The surface that the binder covered on its target, a peptidase M15A C-terminal domain-containing protein from an unclassified Caudoviricetes virus, was formed mainly by two helical stretches. Aliphatic and aromatic side chains lay there among amides and charged groups.

Target sequence: MKASELQPWPENMQPHEWPKGTLDCMNAALFTRIVFPTRKAAGVAMWPSSLYGAHVRPDGNSRHSTKGGTRLSDATDMHVKSHRDMILVFNALQANKEVGGIGLYFDTNTPMIHMDNRSQRIMWLRVEGEYIYAHKDQVRFYKELGKVLEG

Starting sequence of the 71-residue minibinder: DSDDREAPVVNIFINEAKKWIDTASIDQLESMLEVAEYFIERVKNKKLKKELKKVRKELKKKIKEKEKELK

All structures and outcomes described here were computational predictions, presumably reasonable guesses but not measured results.

At the start, the binder's first helix laid P8, V9 and I12 against a hydrophobic patch that included target I87, L88, L145 and L149. Its second helix ran along target Q138, V139, Y142 and K143. Each round made one or two swaps in the best design so far and was judged against it.

Round 1 combined V to I at position 35 with Y to M at position 38, and the modelled interaction got much weaker. In the binder's second helix, V35 had rested against target Q138, V139 and Y142, and Y38 against K143. The variant could not be placed reliably, so neither swap could be singled out.

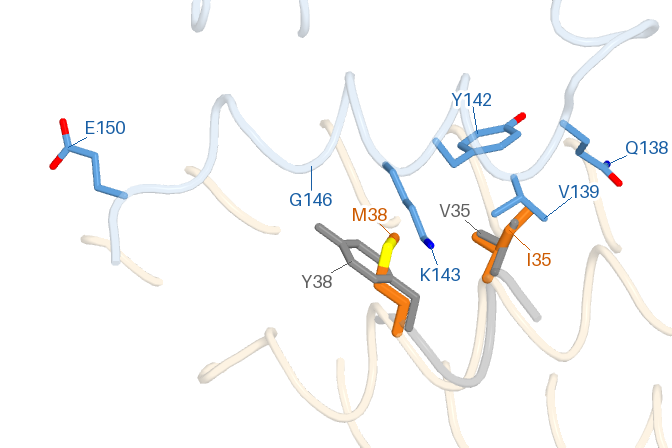
V to I at position 35 and Y to M at position 38, with old side chains gray, new ones orange, and target residues including Y142 and K143 blue. These views use one predicted model apiece and draw its polar contacts as dashes; the text counts only contacts that most of the models share.

In round 2, I to L at position 12 and S to L at position 31 greatly weakened the modelled interaction. Binder I12 had sat among target I87, F90, Q94 and L145, and S31 beside Q138. Either leucine may have fitted poorly, but no dependable structure emerged to show it.

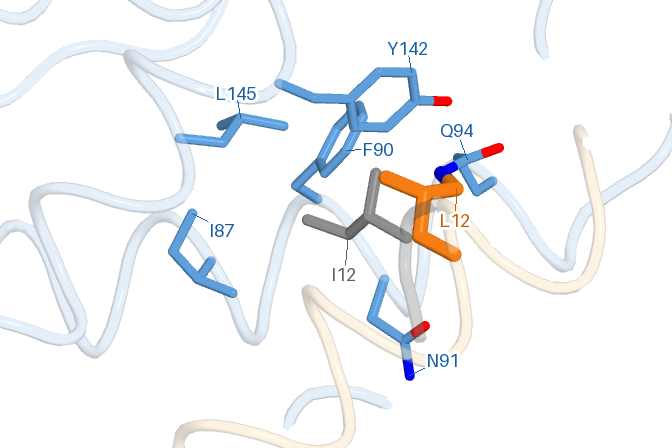
I to L at position 12, with target I87, F90, Q94 and L145.

Round 3 brought S to R at position 2 and R to K at position 42, and the modelled interaction got stronger. Neither old residue had held a steady contact. Now binder R2 hydrogen-bonded to the backbone of target L149, while binder K42 lay against G146 and L149 and formed a salt bridge with E150. Both plausibly helped secure the target's C-terminal end, and both were carried forward.

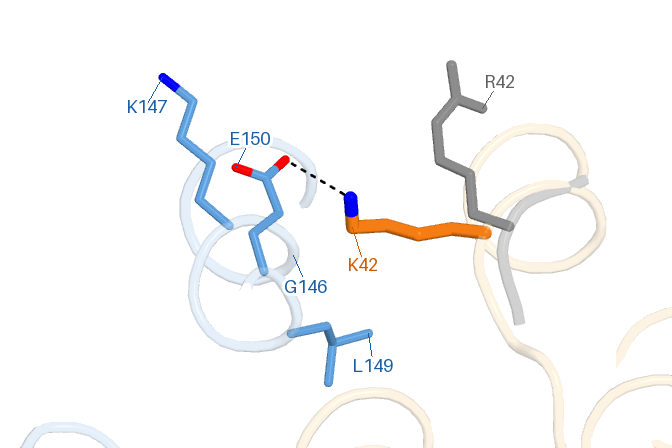
R to K at position 42, with target G146, L149 and E150.

D to Q at position 4 and E to D at position 34 made the modelled interaction weaker in round 4. Position 4 only grazed target R84 before and after. Binder E34 had leaned on target V139 and paired with K143, whereas aspartate merely brushed V139 and lost the salt bridge, probably for lack of reach.

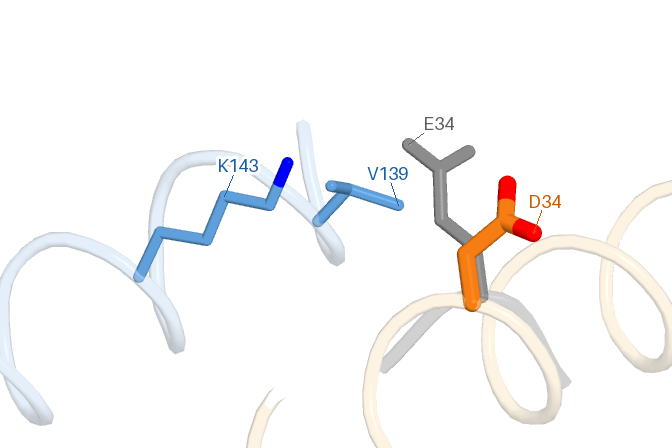
E to D at position 34, with target V139 and K143.

Round 5 tried E to V at position 16 with Y to R at position 38, giving a far weaker modelled interaction. Binder E16 had hydrogen-bonded to target Q94 and touched M123, while binder Y38 had lain along K143 and bonded to its backbone. The new arrangement was uncertain, though valine cannot make a side-chain hydrogen bond and arginine might repel K143.

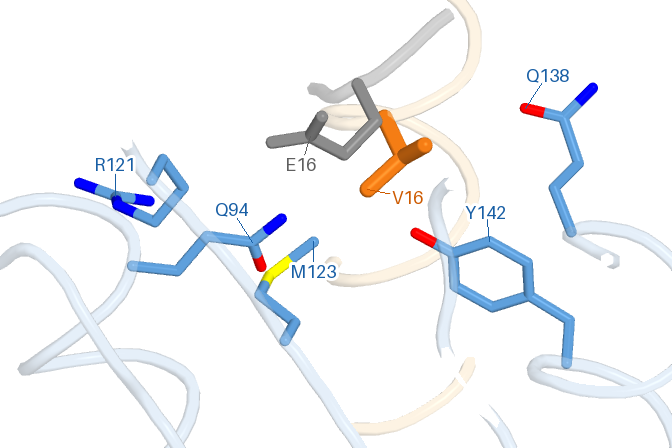
E to V at position 16, with target Q94, R121 and M123.

With R to L at position 5, round 6 strengthened the modelled interaction. This first-helix position gave up a hydrogen bond to the backbone of target V148 but stayed against R84. Leucine presumably suited the hydrocarbon stem of R84 without bringing two positive charges together. The swap was kept.

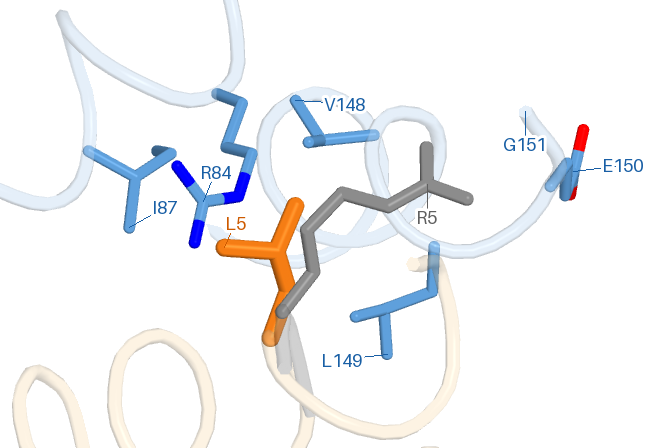
R to L at position 5, with target R84, I87 and V148.

Round 7 paired D to L at position 4 with V to L at position 35, and the modelled interaction weakened sharply. Binder D4's salt bridge to target R84, present in the best design so far, disappeared. L35 kept valine's partners, but binder V9 left target I87 and I12 left L145, suggesting that the binder had shifted.

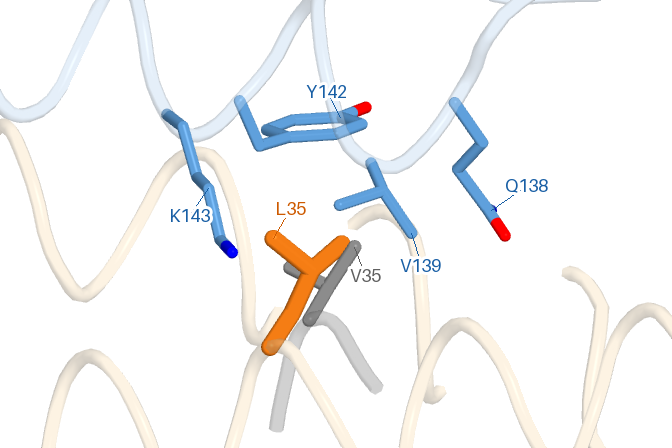
V to L at position 35, with target Q138, V139 and Y142.

P to L at position 8 left the modelled interaction about the same in round 8. Both residues touched target L88 and hydrogen-bonded to N91 through the backbone. Binder L5 gained contact with target L149 to no evident benefit, and proline stayed.

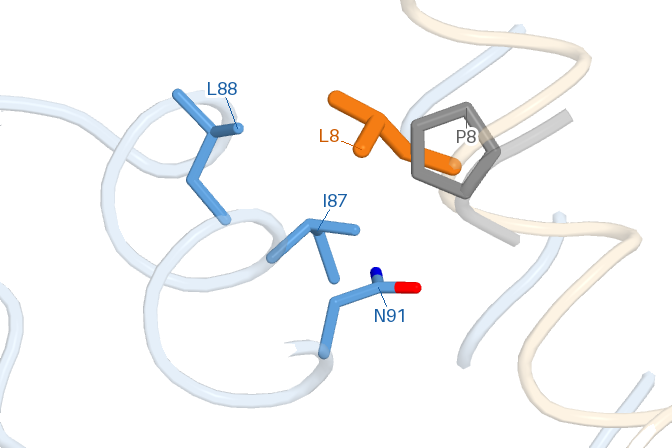
P to L at position 8, with target I87, L88 and N91.

After M to S at position 32 and V to M at position 35 in round 9, the modelled interaction was much weaker. Serine turned a faint contact with target Q138 into a hydrogen bond, and M35 traded Q138 for K143. Binder E6 and K42 came away from target L149, and V9 from I87, perhaps because the longer methionine altered how the helices sat.

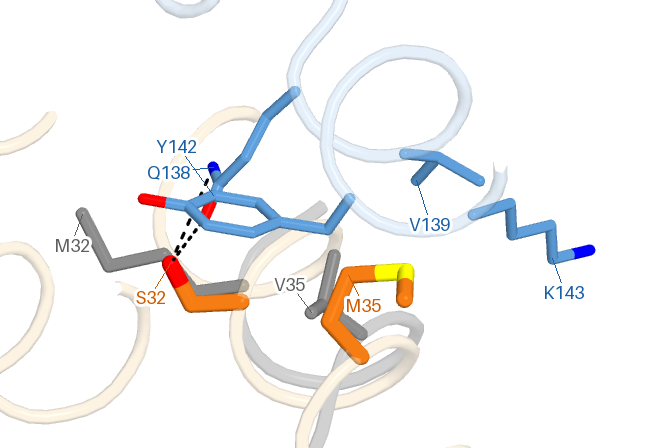
M to S at position 32 and V to M at position 35, with target Q138, Y142 and K143.

Round 10 introduced F to V at position 13 and E to Q at position 16, and the modelled interaction got far weaker. Binder F13 had pressed against target Y142, which valine scarcely reached. Q16 kept the hydrogen bond to target Q94 and added one to Y142, but left M123. New polar contacts apparently could not make up for the lost ring or charge.

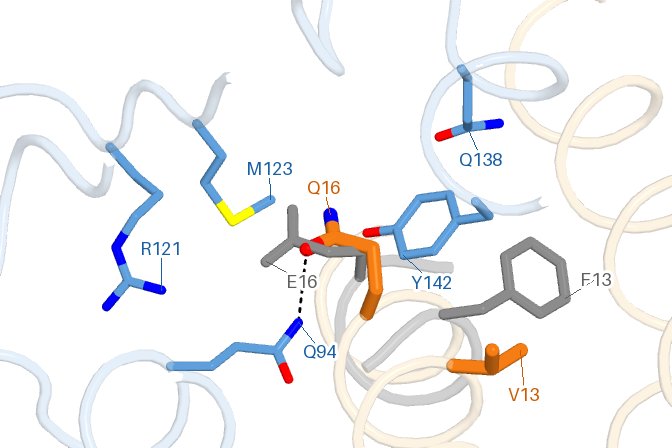
F to V at position 13 and E to Q at position 16, with target Q94, M123 and Y142.

In round 11, L to I at position 5 and E to Y at position 6 weakened the modelled interaction considerably. Isoleucine only skimmed target R84, where leucine had rested firmly. Tyrosine exchanged target L149 for G146 and E150, hydrogen-bonding to the latter, and binder R2 no longer lay against L149. Either swap might have unsettled this end of the helix.

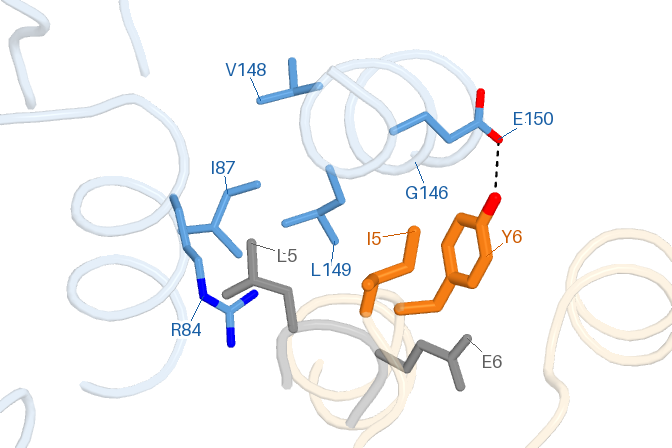
L to I at position 5 and E to Y at position 6, with target R84, L149 and E150.

Round 12 coupled V to M at position 35 with K to N at position 42, and the modelled interaction became far weaker. Binder V35 had met target Q138, V139 and Y142, while binder K42 had lain against G146 and L149 and formed a salt bridge with E150. The variant had no trustworthy placement, but short, neutral asparagine could not have kept that bridge. Like rounds 1, 7 and 9, the result hinted that position 35 had little room to spare, though it was never changed alone.

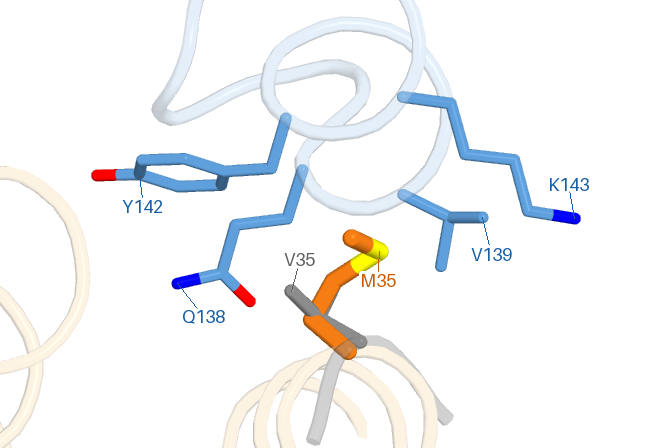
V to M at position 35, with target Q138, V139, Y142 and K143.

Round 13 tested Q to S at position 28, and the modelled interaction hardly changed. Serine preserved the backbone hydrogen bond to target Q138 and added one from its side chain, while binder V35 lost touch with Q138. Gain and loss may have cancelled, and the swap was not kept.

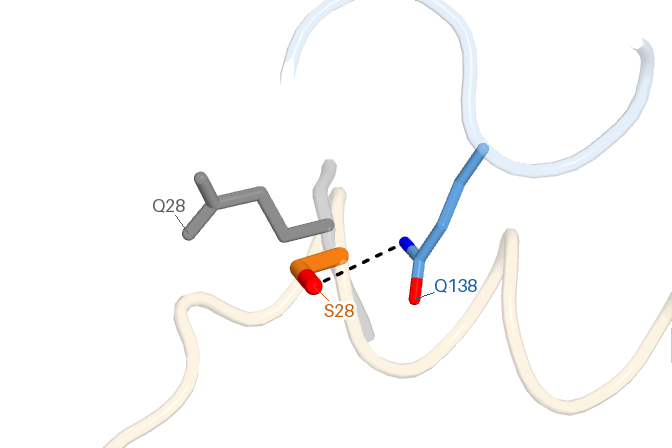
Q to S at position 28, with target Q138.

E to W at position 6 and F to W at position 39 followed in round 14, with a much weaker modelled interaction. The tryptophans kept their predecessors' respective partners, target L149 and Y142. Their bulk may have displaced the first helix, since binder P8 lost its hydrogen bond to target N91 and V9 slipped off I87.

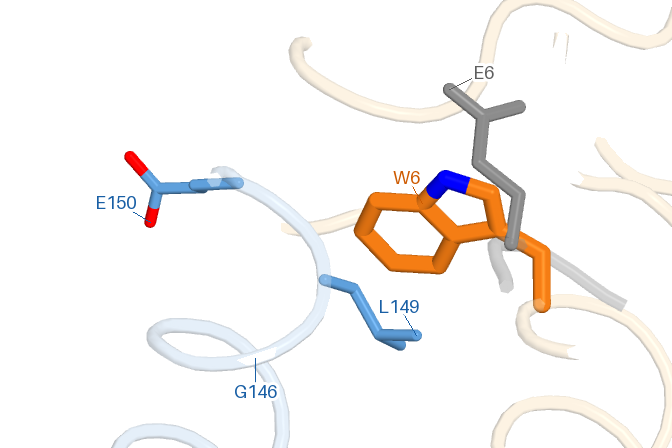
E to W at position 6, with target G146, L149 and E150.

In round 15, D to M at position 4 and F to L at position 39 left the modelled interaction far weaker. Methionine replaced the salt bridge to target R84 with a glancing contact at L88, and leucine lost phenylalanine's hold on target Y142. Either loss could have been responsible.

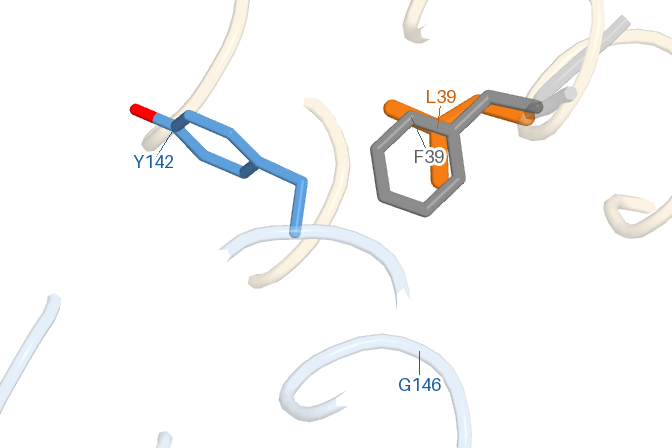
F to L at position 39, with target Y142 and G146.

E to N at position 6 made the modelled interaction much weaker in round 16. Glutamate had lain against target L149, which asparagine only grazed, and the backbone hydrogen bonds from binder P8 to target N91 and from I12 to Q94 vanished. Losing the charge may have disturbed the first helix.

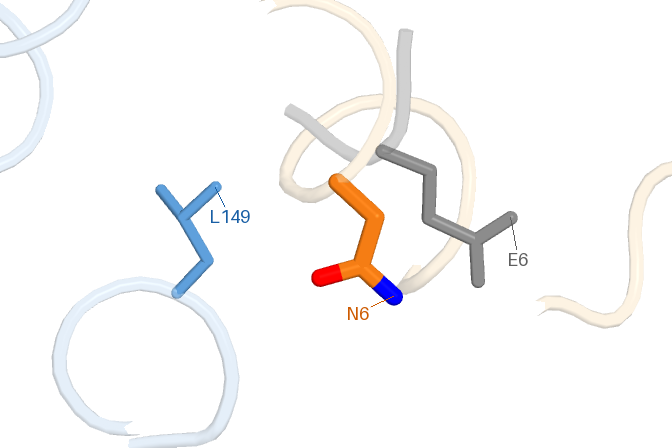
E to N at position 6, with target L149.

Round 17, E to K at position 6, greatly weakened the modelled interaction. Lysine still met target L149, yet the same backbone bonds were lost. This suggested that the negative charge mattered, although the contacts did not show why.

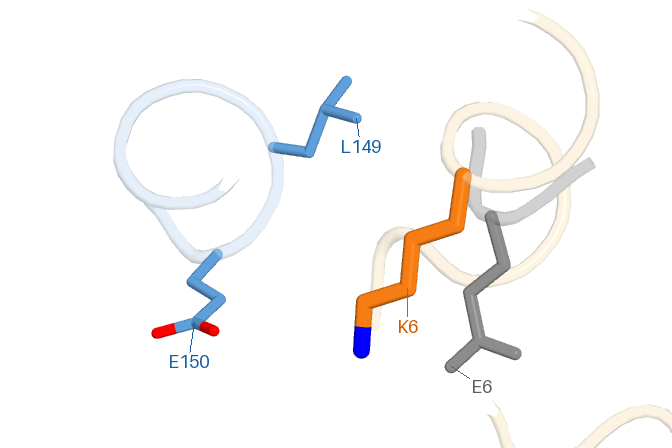
E to K at position 6, with target L149 and E150.

Round 18 joined P to A at position 8 with V to L at position 9, and the modelled interaction got stronger. Alanine rested on target N91, giving up proline's L88 contact and backbone hydrogen bond. L9 reached target L145 as well as I87 and L149, and binder N11 and I12 engaged N91. These gains apparently outweighed binder E6 and K42 leaving L149 and I12 leaving L145. Both swaps were kept.

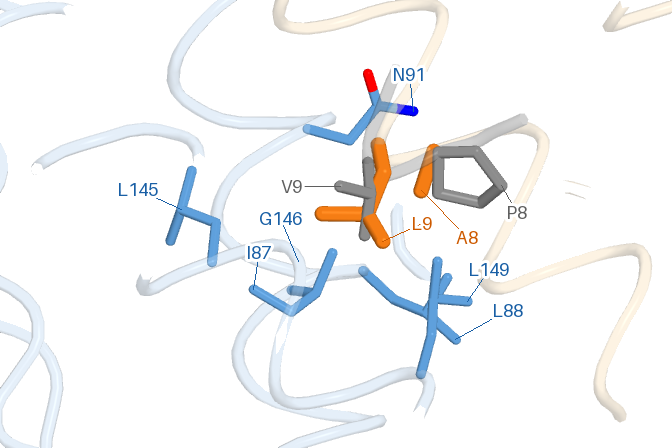
P to A at position 8 and V to L at position 9, with target I87, N91, L145 and L149.

The best design overall carried R2, L5, A8, L9 and K42, and its modelled interaction was far stronger than at the start: DRDDLEAALVNIFINEAKKWIDTASIDQLESMLEVAEYFIEKVKNKKLKKELKKVRKELKKKIKEKEKELK

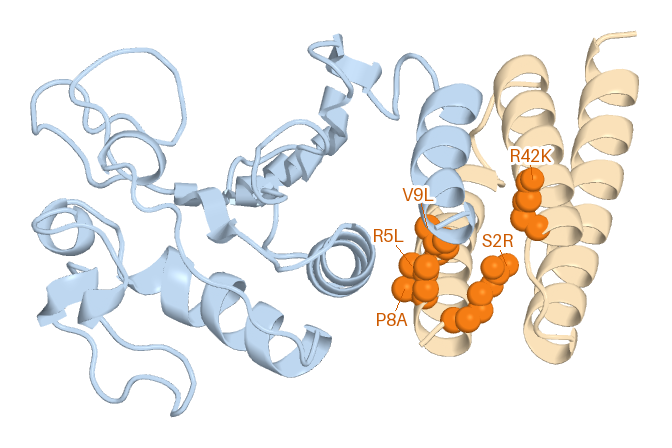
The final complex, with the target pale blue, the binder pale orange and the changed side chains as orange spheres.

The predictions favored aliphatic side chains at binder positions 5, 9 and 12 over the target's hydrophobic patch, with binder F13, F39 and a compact V35 around target Y142, and binder Y38 along target K143. They favored complementary polar groups nearby: binder D4 for target R84, E16 for Q94, E34 for K143, K42 for E150 and R2 for the backbone of L149. Single swaps argued against arginine at position 5 and against replacing binder E6. Paired swaps argued, less conclusively, against enlarging V35, shrinking the aromatic residues or breaking the salt bridges.